Fitting a nanobody to a DUF1694 domain-containing protein

A proline in a surface loop, two places along from an aspartate, marked the site modelled here on a DUF1694 domain-containing protein from Bacillaceae. The binder was a nanobody, and each candidate was made by one or more swaps in the parent, the best design up to that point. Every structure and every effect on binding came from computation, not experiment.

Target sequence: MANVNEDIKRVLDAGIHGTPELKPAEKALYLSTFRERVFVALTKRQVAQQAVYKEVKQELKGIRNGILFLNGDLPYSMLSKYIKEASKVSLSFEIVNDKETDTPLGLVLASKQDAVEREEIFVHDDFFQLD

Starting nanobody: EVQLVESGGGLVQPGGSLRLSCAASGFAILAHRMYWVRQAPGKGLEWVSEIGVLEGSRKYADSVEGRFTISRDNAKNTLYLQMNSLRPEDTAVYYCAKGKKGSRGGLSGIESRGQGTLVTVSS

This is the structural model for those sequences.
Amino acid sequence: MANVNEDIKRVLDAGIHGTPELKPAEKALYLSTFRERVFVALTKRQVAQQAVYKEVKQELKGIRNGILFLNGDLPYSMLSKYIKEASKVSLSFEIVNDKETDTPLGLVLASKQDAVEREEIFVHDDFFQLD
Amino acid sequence: EVQLVESGGGLVQPGGSLRLSCAASGFAILAHRMYWVRQAPGKGLEWVSEIGVLEGSRKYADSVEGRFTISRDNAKNTLYLQMNSLRPEDTAVYYCAKGKKGSRGGLSGIESRGQGTLVTVSS
């Protein structure tokens, strides 16, 4: 977890042209965004639960200029409750499809532009699984 | 275009240590489940360890738990297996492998592997 972010920072700090392979790989893992922009993320198993996670609802109340990314590997019936929540606050969403990368994340709520640099972006409960 | 090259094998005494390396090209290991598997002389292929994306998902076979450590260096696009407290039973050809999307772990989840590196543990 921490090593991935530190490796990316080292590459960016090392040169003007850093390795482009790490940036596309990070975007694939974080459903089209970068770790530094993420407010909160849920695993696919967490998104599959019937209830909307309160941590997501809480973040939605305070966000300016954000976007909700959703994993297209999940059935729409599991995503629709989160799309509804984004609609209540007029926040954009995007369903992300990736044929190569099998990211464990089902939902990423992020800033469109700003680095927010949250130390903790996950919800640690019985459904938290990065496998 | 996908290529995996293992190195670091050799002859070592029981109780010794080795670090295996797997240099990957044609894809970024950061975004894929990666594996170490091994094949002892006259035996079938055995799953040894895997590392998932986001580095929070490291798993080991019971026979190596506590002695082996899987890791990766994303900047070098290289997978590692640190092997400590080696035993004669660890003698095998070790392969690194790339997982495929949609597959569960274990041997059936493997899409590609390298040619292997031989580890011999003997007095």

Residues were numbered sequentially along each chain, not by an antibody scheme. In the starting model, CDR2 residues V53 and L54 both rested against that proline, target P104, and against target L29. In CDR1, L30 and A31 lay on the target's helices. In CDR3, K101 formed a salt bridge with target D73, and G102 made a backbone hydrogen bond to target D102.

Consider L30I, which was predicted to worsen binding greatly. The binder's leucine had nestled among target V4, L22, A25 and L29, but with isoleucine no reliable pose emerged. Isoleucine branches closer to the backbone, a shape that may have fitted poorly in this setting. The parent was retained.

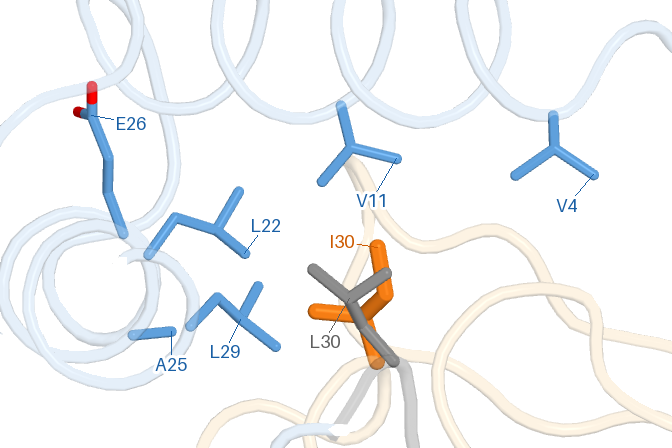
L30I is shown with the old side chain in gray, the new one in orange, and target residues including V4, L22, A25 and L29 in blue. Dashes in these pictures mark polar contacts in a single prediction; the description keeps to bonds found in a majority of the models.

With V53P, predicted binding deteriorated relative to the parent. Valine had leaned on target L29 and P104, whereas proline only grazed P104 and its surroundings. The binder gained some contacts elsewhere, but its CDR1 lost those with target L22 and A25, suggesting a disturbance that spread beyond CDR2. The swap was dropped.

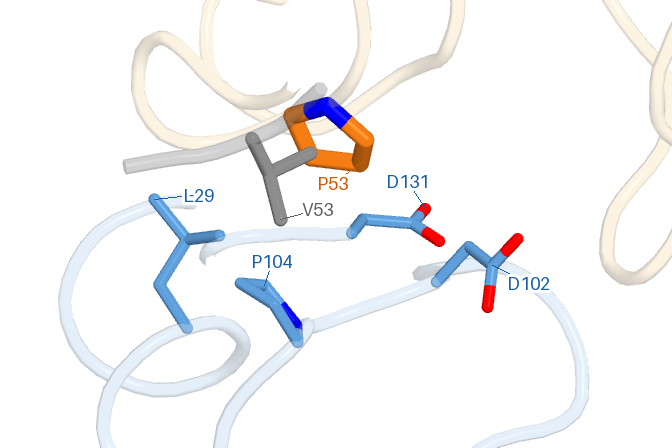
V53P is shown beside target L29, D102, P104 and D131.

E55L, compared with the parent, came out equivalent in predicted binding. The glutamate had merely brushed the target's N-terminus, and leucine settled against target L130. Binder L30 meanwhile lost target L22, so the gain and loss may have cancelled. The parent stayed as it was.

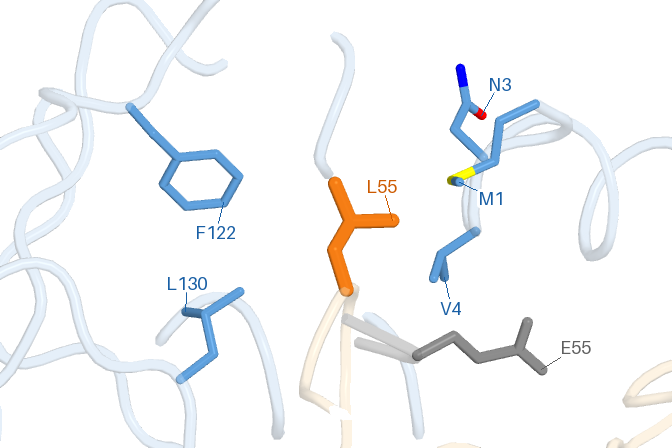
E55L is shown with target M1, N3, V4, F122 and L130.

The binder was next altered by G102F, and its modelled grip loosened. Glycine had hydrogen-bonded through its backbone to target D102, while the phenylalanine candidate could not be placed with confidence. A backbone that approaches so closely may leave little room for a ring. Glycine was kept.

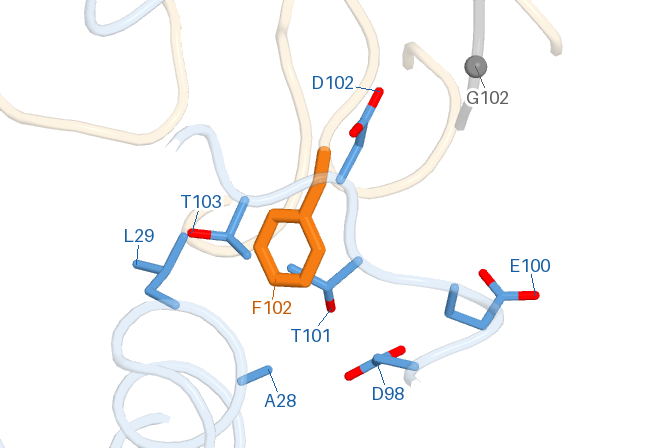
G102F is laid onto the parent's pose, near target D98, E100, T101, D102 and T103.

Against the parent, A31T+H32F+R58Q lost heavily on predicted affinity. Binder A31 had sat against target A25, binder H32 had skimmed target E100, and binder R58 had lacked a lasting partner. The candidate had no dependable pose, and no single swap could be blamed. All three were discarded.

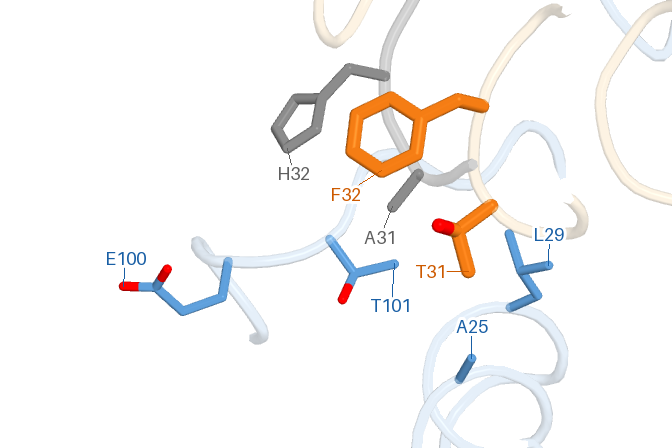
A31T and H32F are shown with target A25, L29, E100 and T101.

When G56P was introduced, the modelled complex was about as tight as before. Glycine had made only glancing contact with target L130, and proline made no persistent contact. This peripheral position apparently tolerated a stiffer backbone without profiting from it, and the parent was unchanged.

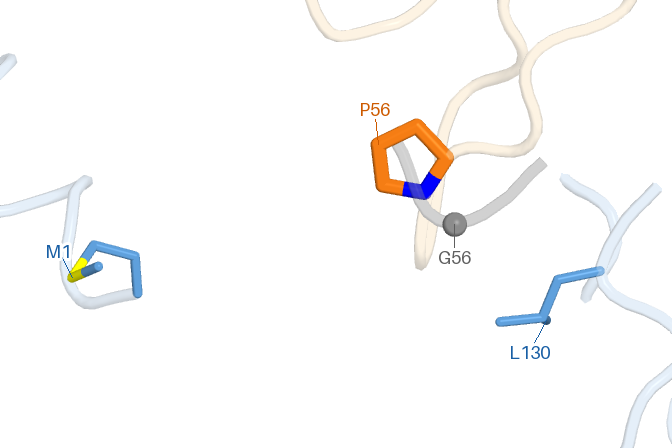
G56P is shown with target M1 and L130.

Consider V53L, which was expected to weaken binding severely. Valine had fitted against target L29 and P104, but leucine left the binder without a trustworthy placement. Both side chains are hydrophobic, so the likelier difficulty was leucine's extra length in a confined space. The swap was rejected.

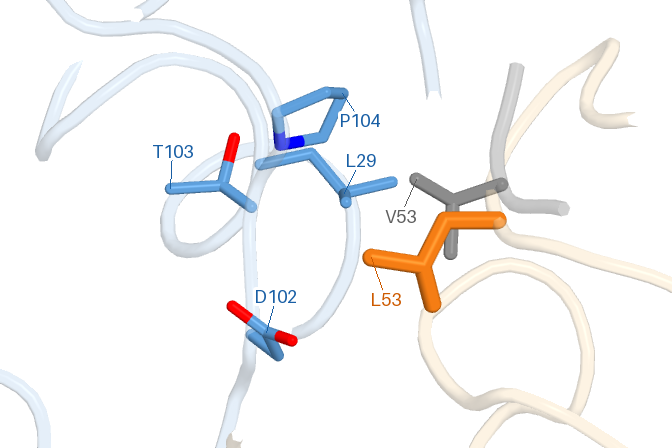
V53L is shown beside target L29, D102, T103 and P104.

With R58T, predicted binding improved over the parent. Neither arginine nor threonine held a steady contact with the target, so local contacts did not explain the gain. Elsewhere, binder L30 reached target E26, binder A31 reached target L29, and binder E55 reached target F122. The swap may have acted indirectly, by changing how the loops settled. This candidate became the parent.

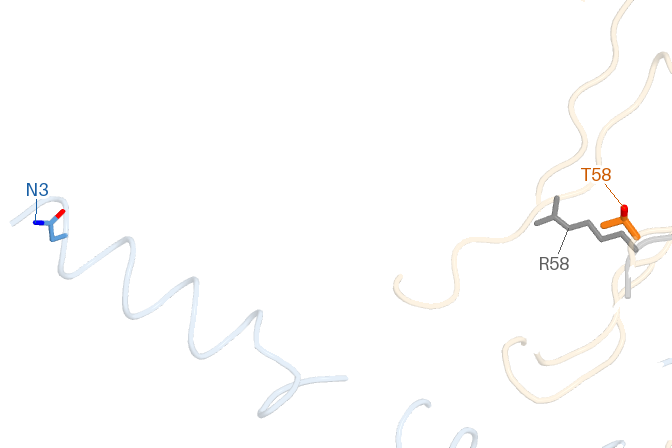
R58T is shown with target N3.

L30I, set against this new parent, came out far worse in computed binding. Leucine had lain along target A25, E26 and L29. Isoleucine kept L29 and picked up target V11 but gave up the other two. With the rest of the binder unchanged, that was apparently a poor trade, and it was not adopted.

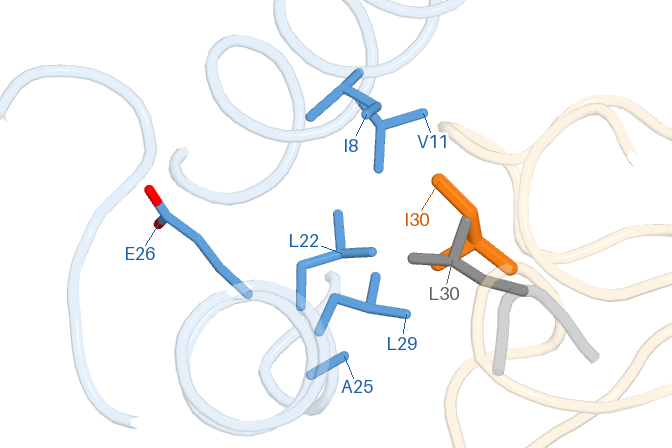
L30I is shown among target I8, V11, L22, A25, E26 and L29.

The binder was then altered by L30I+E55L+S57V, and its predicted grip tightened. Binder I30 again met target V11 and L29. Where binder E55 had touched target F122 and L130, leucine now lay against target P104 and F128, nonpolar partners suited to an uncharged side chain. Binder V57 gave up serine's hydrogen bonds to target D131.

The whole pose shifted as well. Binder V53, L54 and N74 gained target D102, I8 and V11, respectively, while binder A31, V53 and L54 lost target A25, L29 and Y30. The new seating may explain why isoleucine was now tolerated, although no one swap could claim the improvement. All three were carried forward alongside R58T.

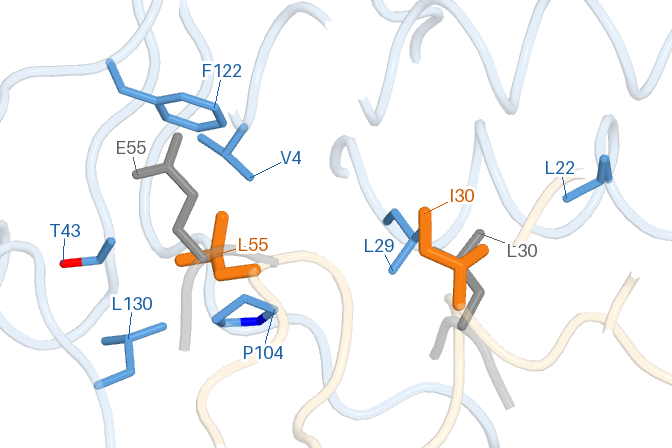
E55L and L30I are shown with target residues including L22, L29, P104, F122 and L130.

Against the parent, R33H roughly tied on predicted affinity. Arginine had only brushed target D131, and histidine did little more with target D102 and D131. Binder R104 gained a salt bridge to D131 while binder K101 lost its packing against target D98, changes that may have balanced. Arginine stayed.

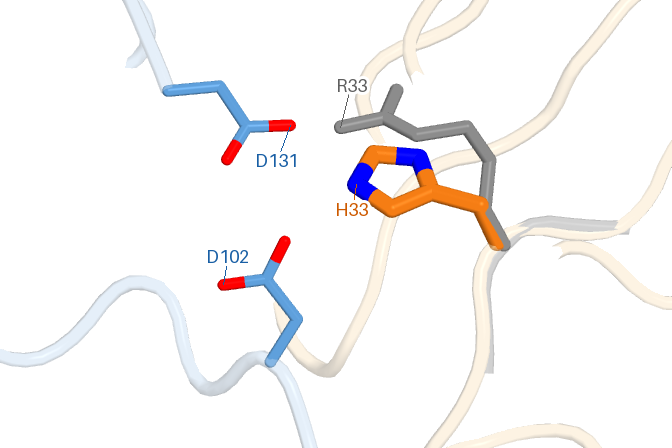
R33H is shown with target D102 and D131.

When V53Y was introduced, the complex was predicted to be far weaker. Valine had been tucked against target D102 and P104, and tyrosine yielded no credible pose. Together with the leucine result, this suggested that the position had little room for a larger side chain. The parent was retained.

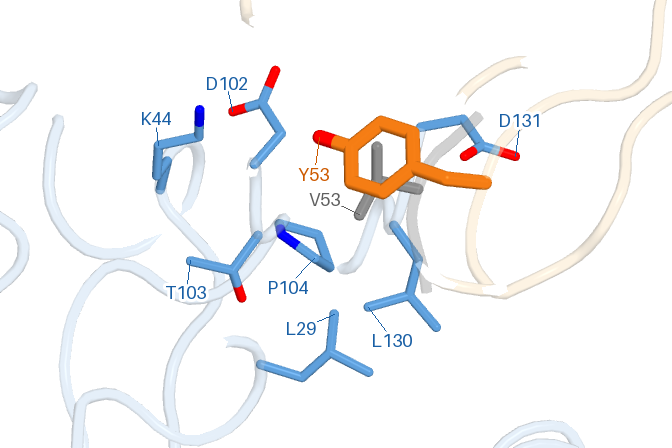
V53Y is shown with target residues including L29, D102, P104 and D131.

Consider V53P in the current parent, where it was predicted to improve binding. Proline kept valine's contact with target P104 but not that with D102. Next to it, binder L54 regained target Y30. There were apparent costs, since binder K101 packed less against target D98 and K99, and binder R104 approached the similarly charged target K44.

The same swap had been unfavorable in the starting design. Proline restricts the backbone, and that restriction plausibly suited the shifted pose better than the original one. This candidate became the parent.

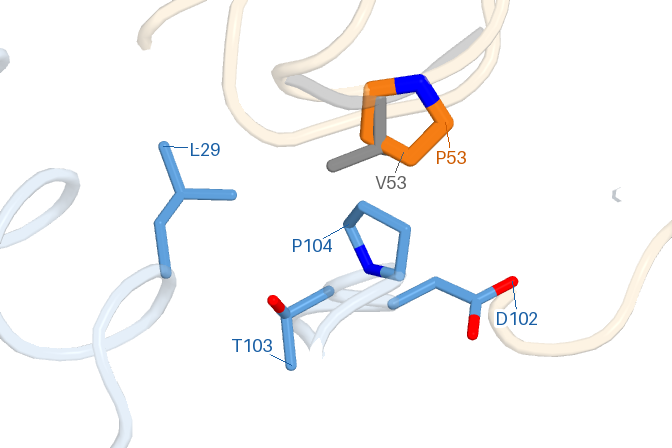
V53P is shown beside target L29, D102, T103 and P104.

With F27L+I30M+K101N, predicted binding deteriorated sharply. Binder position 27 remained marginal, near target E21, and methionine at position 30 exchanged target L29 for I8, V11 and L22. Binder K101 had paired with target D73, hydrogen-bonded to the backbone of target D98 and stretched along target E100 to D102. Asparagine offered only a hydrogen bond to the E100 backbone and contact with target T101. Losing a long, positive side chain beside this acidic patch was a plausible cause, though it was not tested alone. The candidate was set aside.

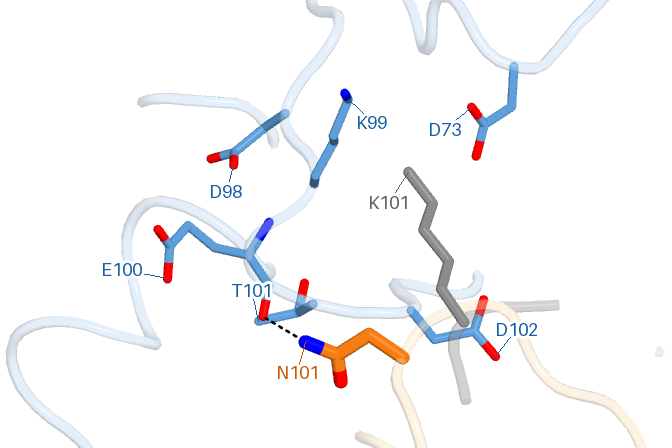
K101N is shown with target D73 and the loop from D98 to D102.

G26M+L54I+R104K, compared with the parent, came out far worse in modelled binding. Binder G26 had only skimmed target E21, and binder R104 had stood near target K44. Binder L54, however, had been surrounded by target I8, L29, Y30, P104 and L105. Reshaping so enclosed a side chain may have been costly, but three swaps and an uncertain pose left the cause open. None was kept.

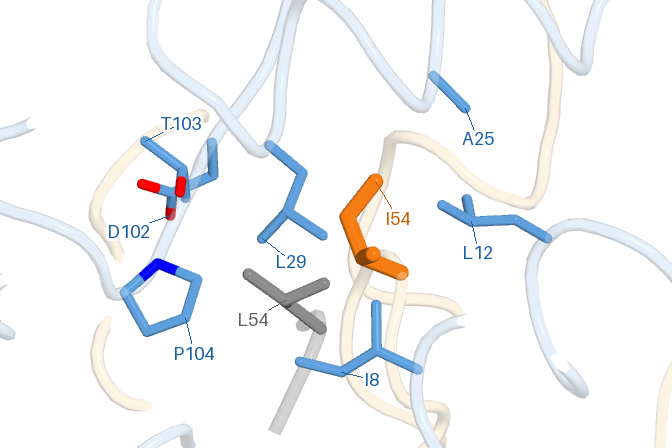
L54I is shown with target residues including I8, L12, L29 and P104.

The binder was altered by R33Y+L55E+G102W, and its predicted grip loosened greatly. In the parent, R33 had formed a salt bridge with target D131, L55 had lain against target P104, F122 and F128, and G102 had hydrogen-bonded to target D102. The swaps removed a positive charge, put a negative one beside nonpolar rings and added bulk at a close backbone contact. Any of these could have contributed, and no reliable pose was available to distinguish them. The parent stood.

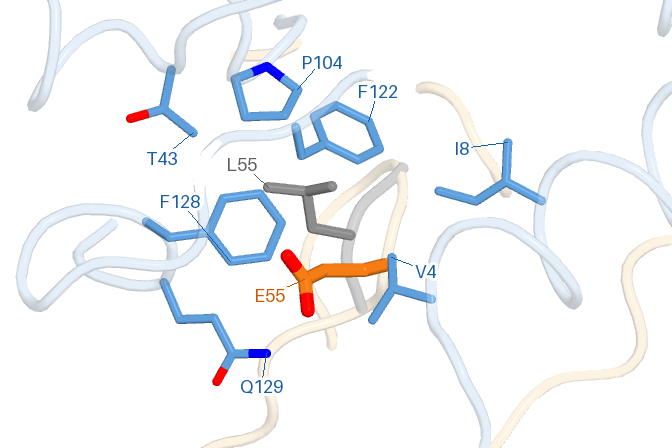
L55E is laid onto the parent's pose, with target residues including P104, F122 and F128.

The best design overall was therefore L30I+V53P+E55L+S57V+R58T. It was predicted to bind far better than the starting nanobody, and its interface was modelled with confidence.

Final nanobody: EVQLVESGGGLVQPGGSLRLSCAASGFAIIAHRMYWVRQAPGKGLEWVSEIGPLLGVTKYADSVEGRFTISRDNAKNTLYLQMNSLRPEDTAVYYCAKGKKGSRGGLSGIESRGQGTLVTVSS

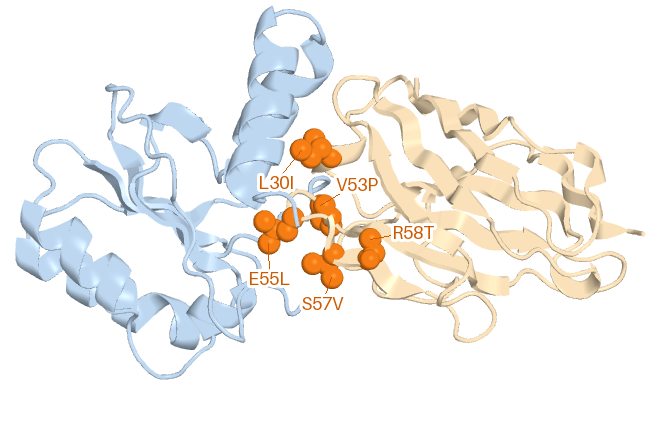
The whole final complex is shown with the target in pale blue, the binder in pale orange and the side chains that differ from the start as orange spheres.

The predictions favored a nonpolar CDR2 gathered around target P104. That meant a compact residue at binder position 53, proline in the final pose, with leucine at 54 reaching target I8, L29, Y30 and L105 and leucine at 55 meeting target F122 and F128. Binder I30 and A31 covered target L29, and threonine was preferred to arginine at binder position 58 despite having no steady partner. On the acidic side of the site, the favored design kept positive side chains at binder positions 101 and 33, facing target D73 and D131, and glycine at 102 for its backbone hydrogen bond.

The predictions disfavored larger side chains at binder position 53 and an aromatic ring at 102. Replacing binder L54 or K101, or returning a charge to position 55, also looked risky, although that evidence came only from combined swaps. Isoleucine at 30 and proline at 53 were unfavorable as lone changes to the starting nanobody, and were favored only in the company of the other retained swaps.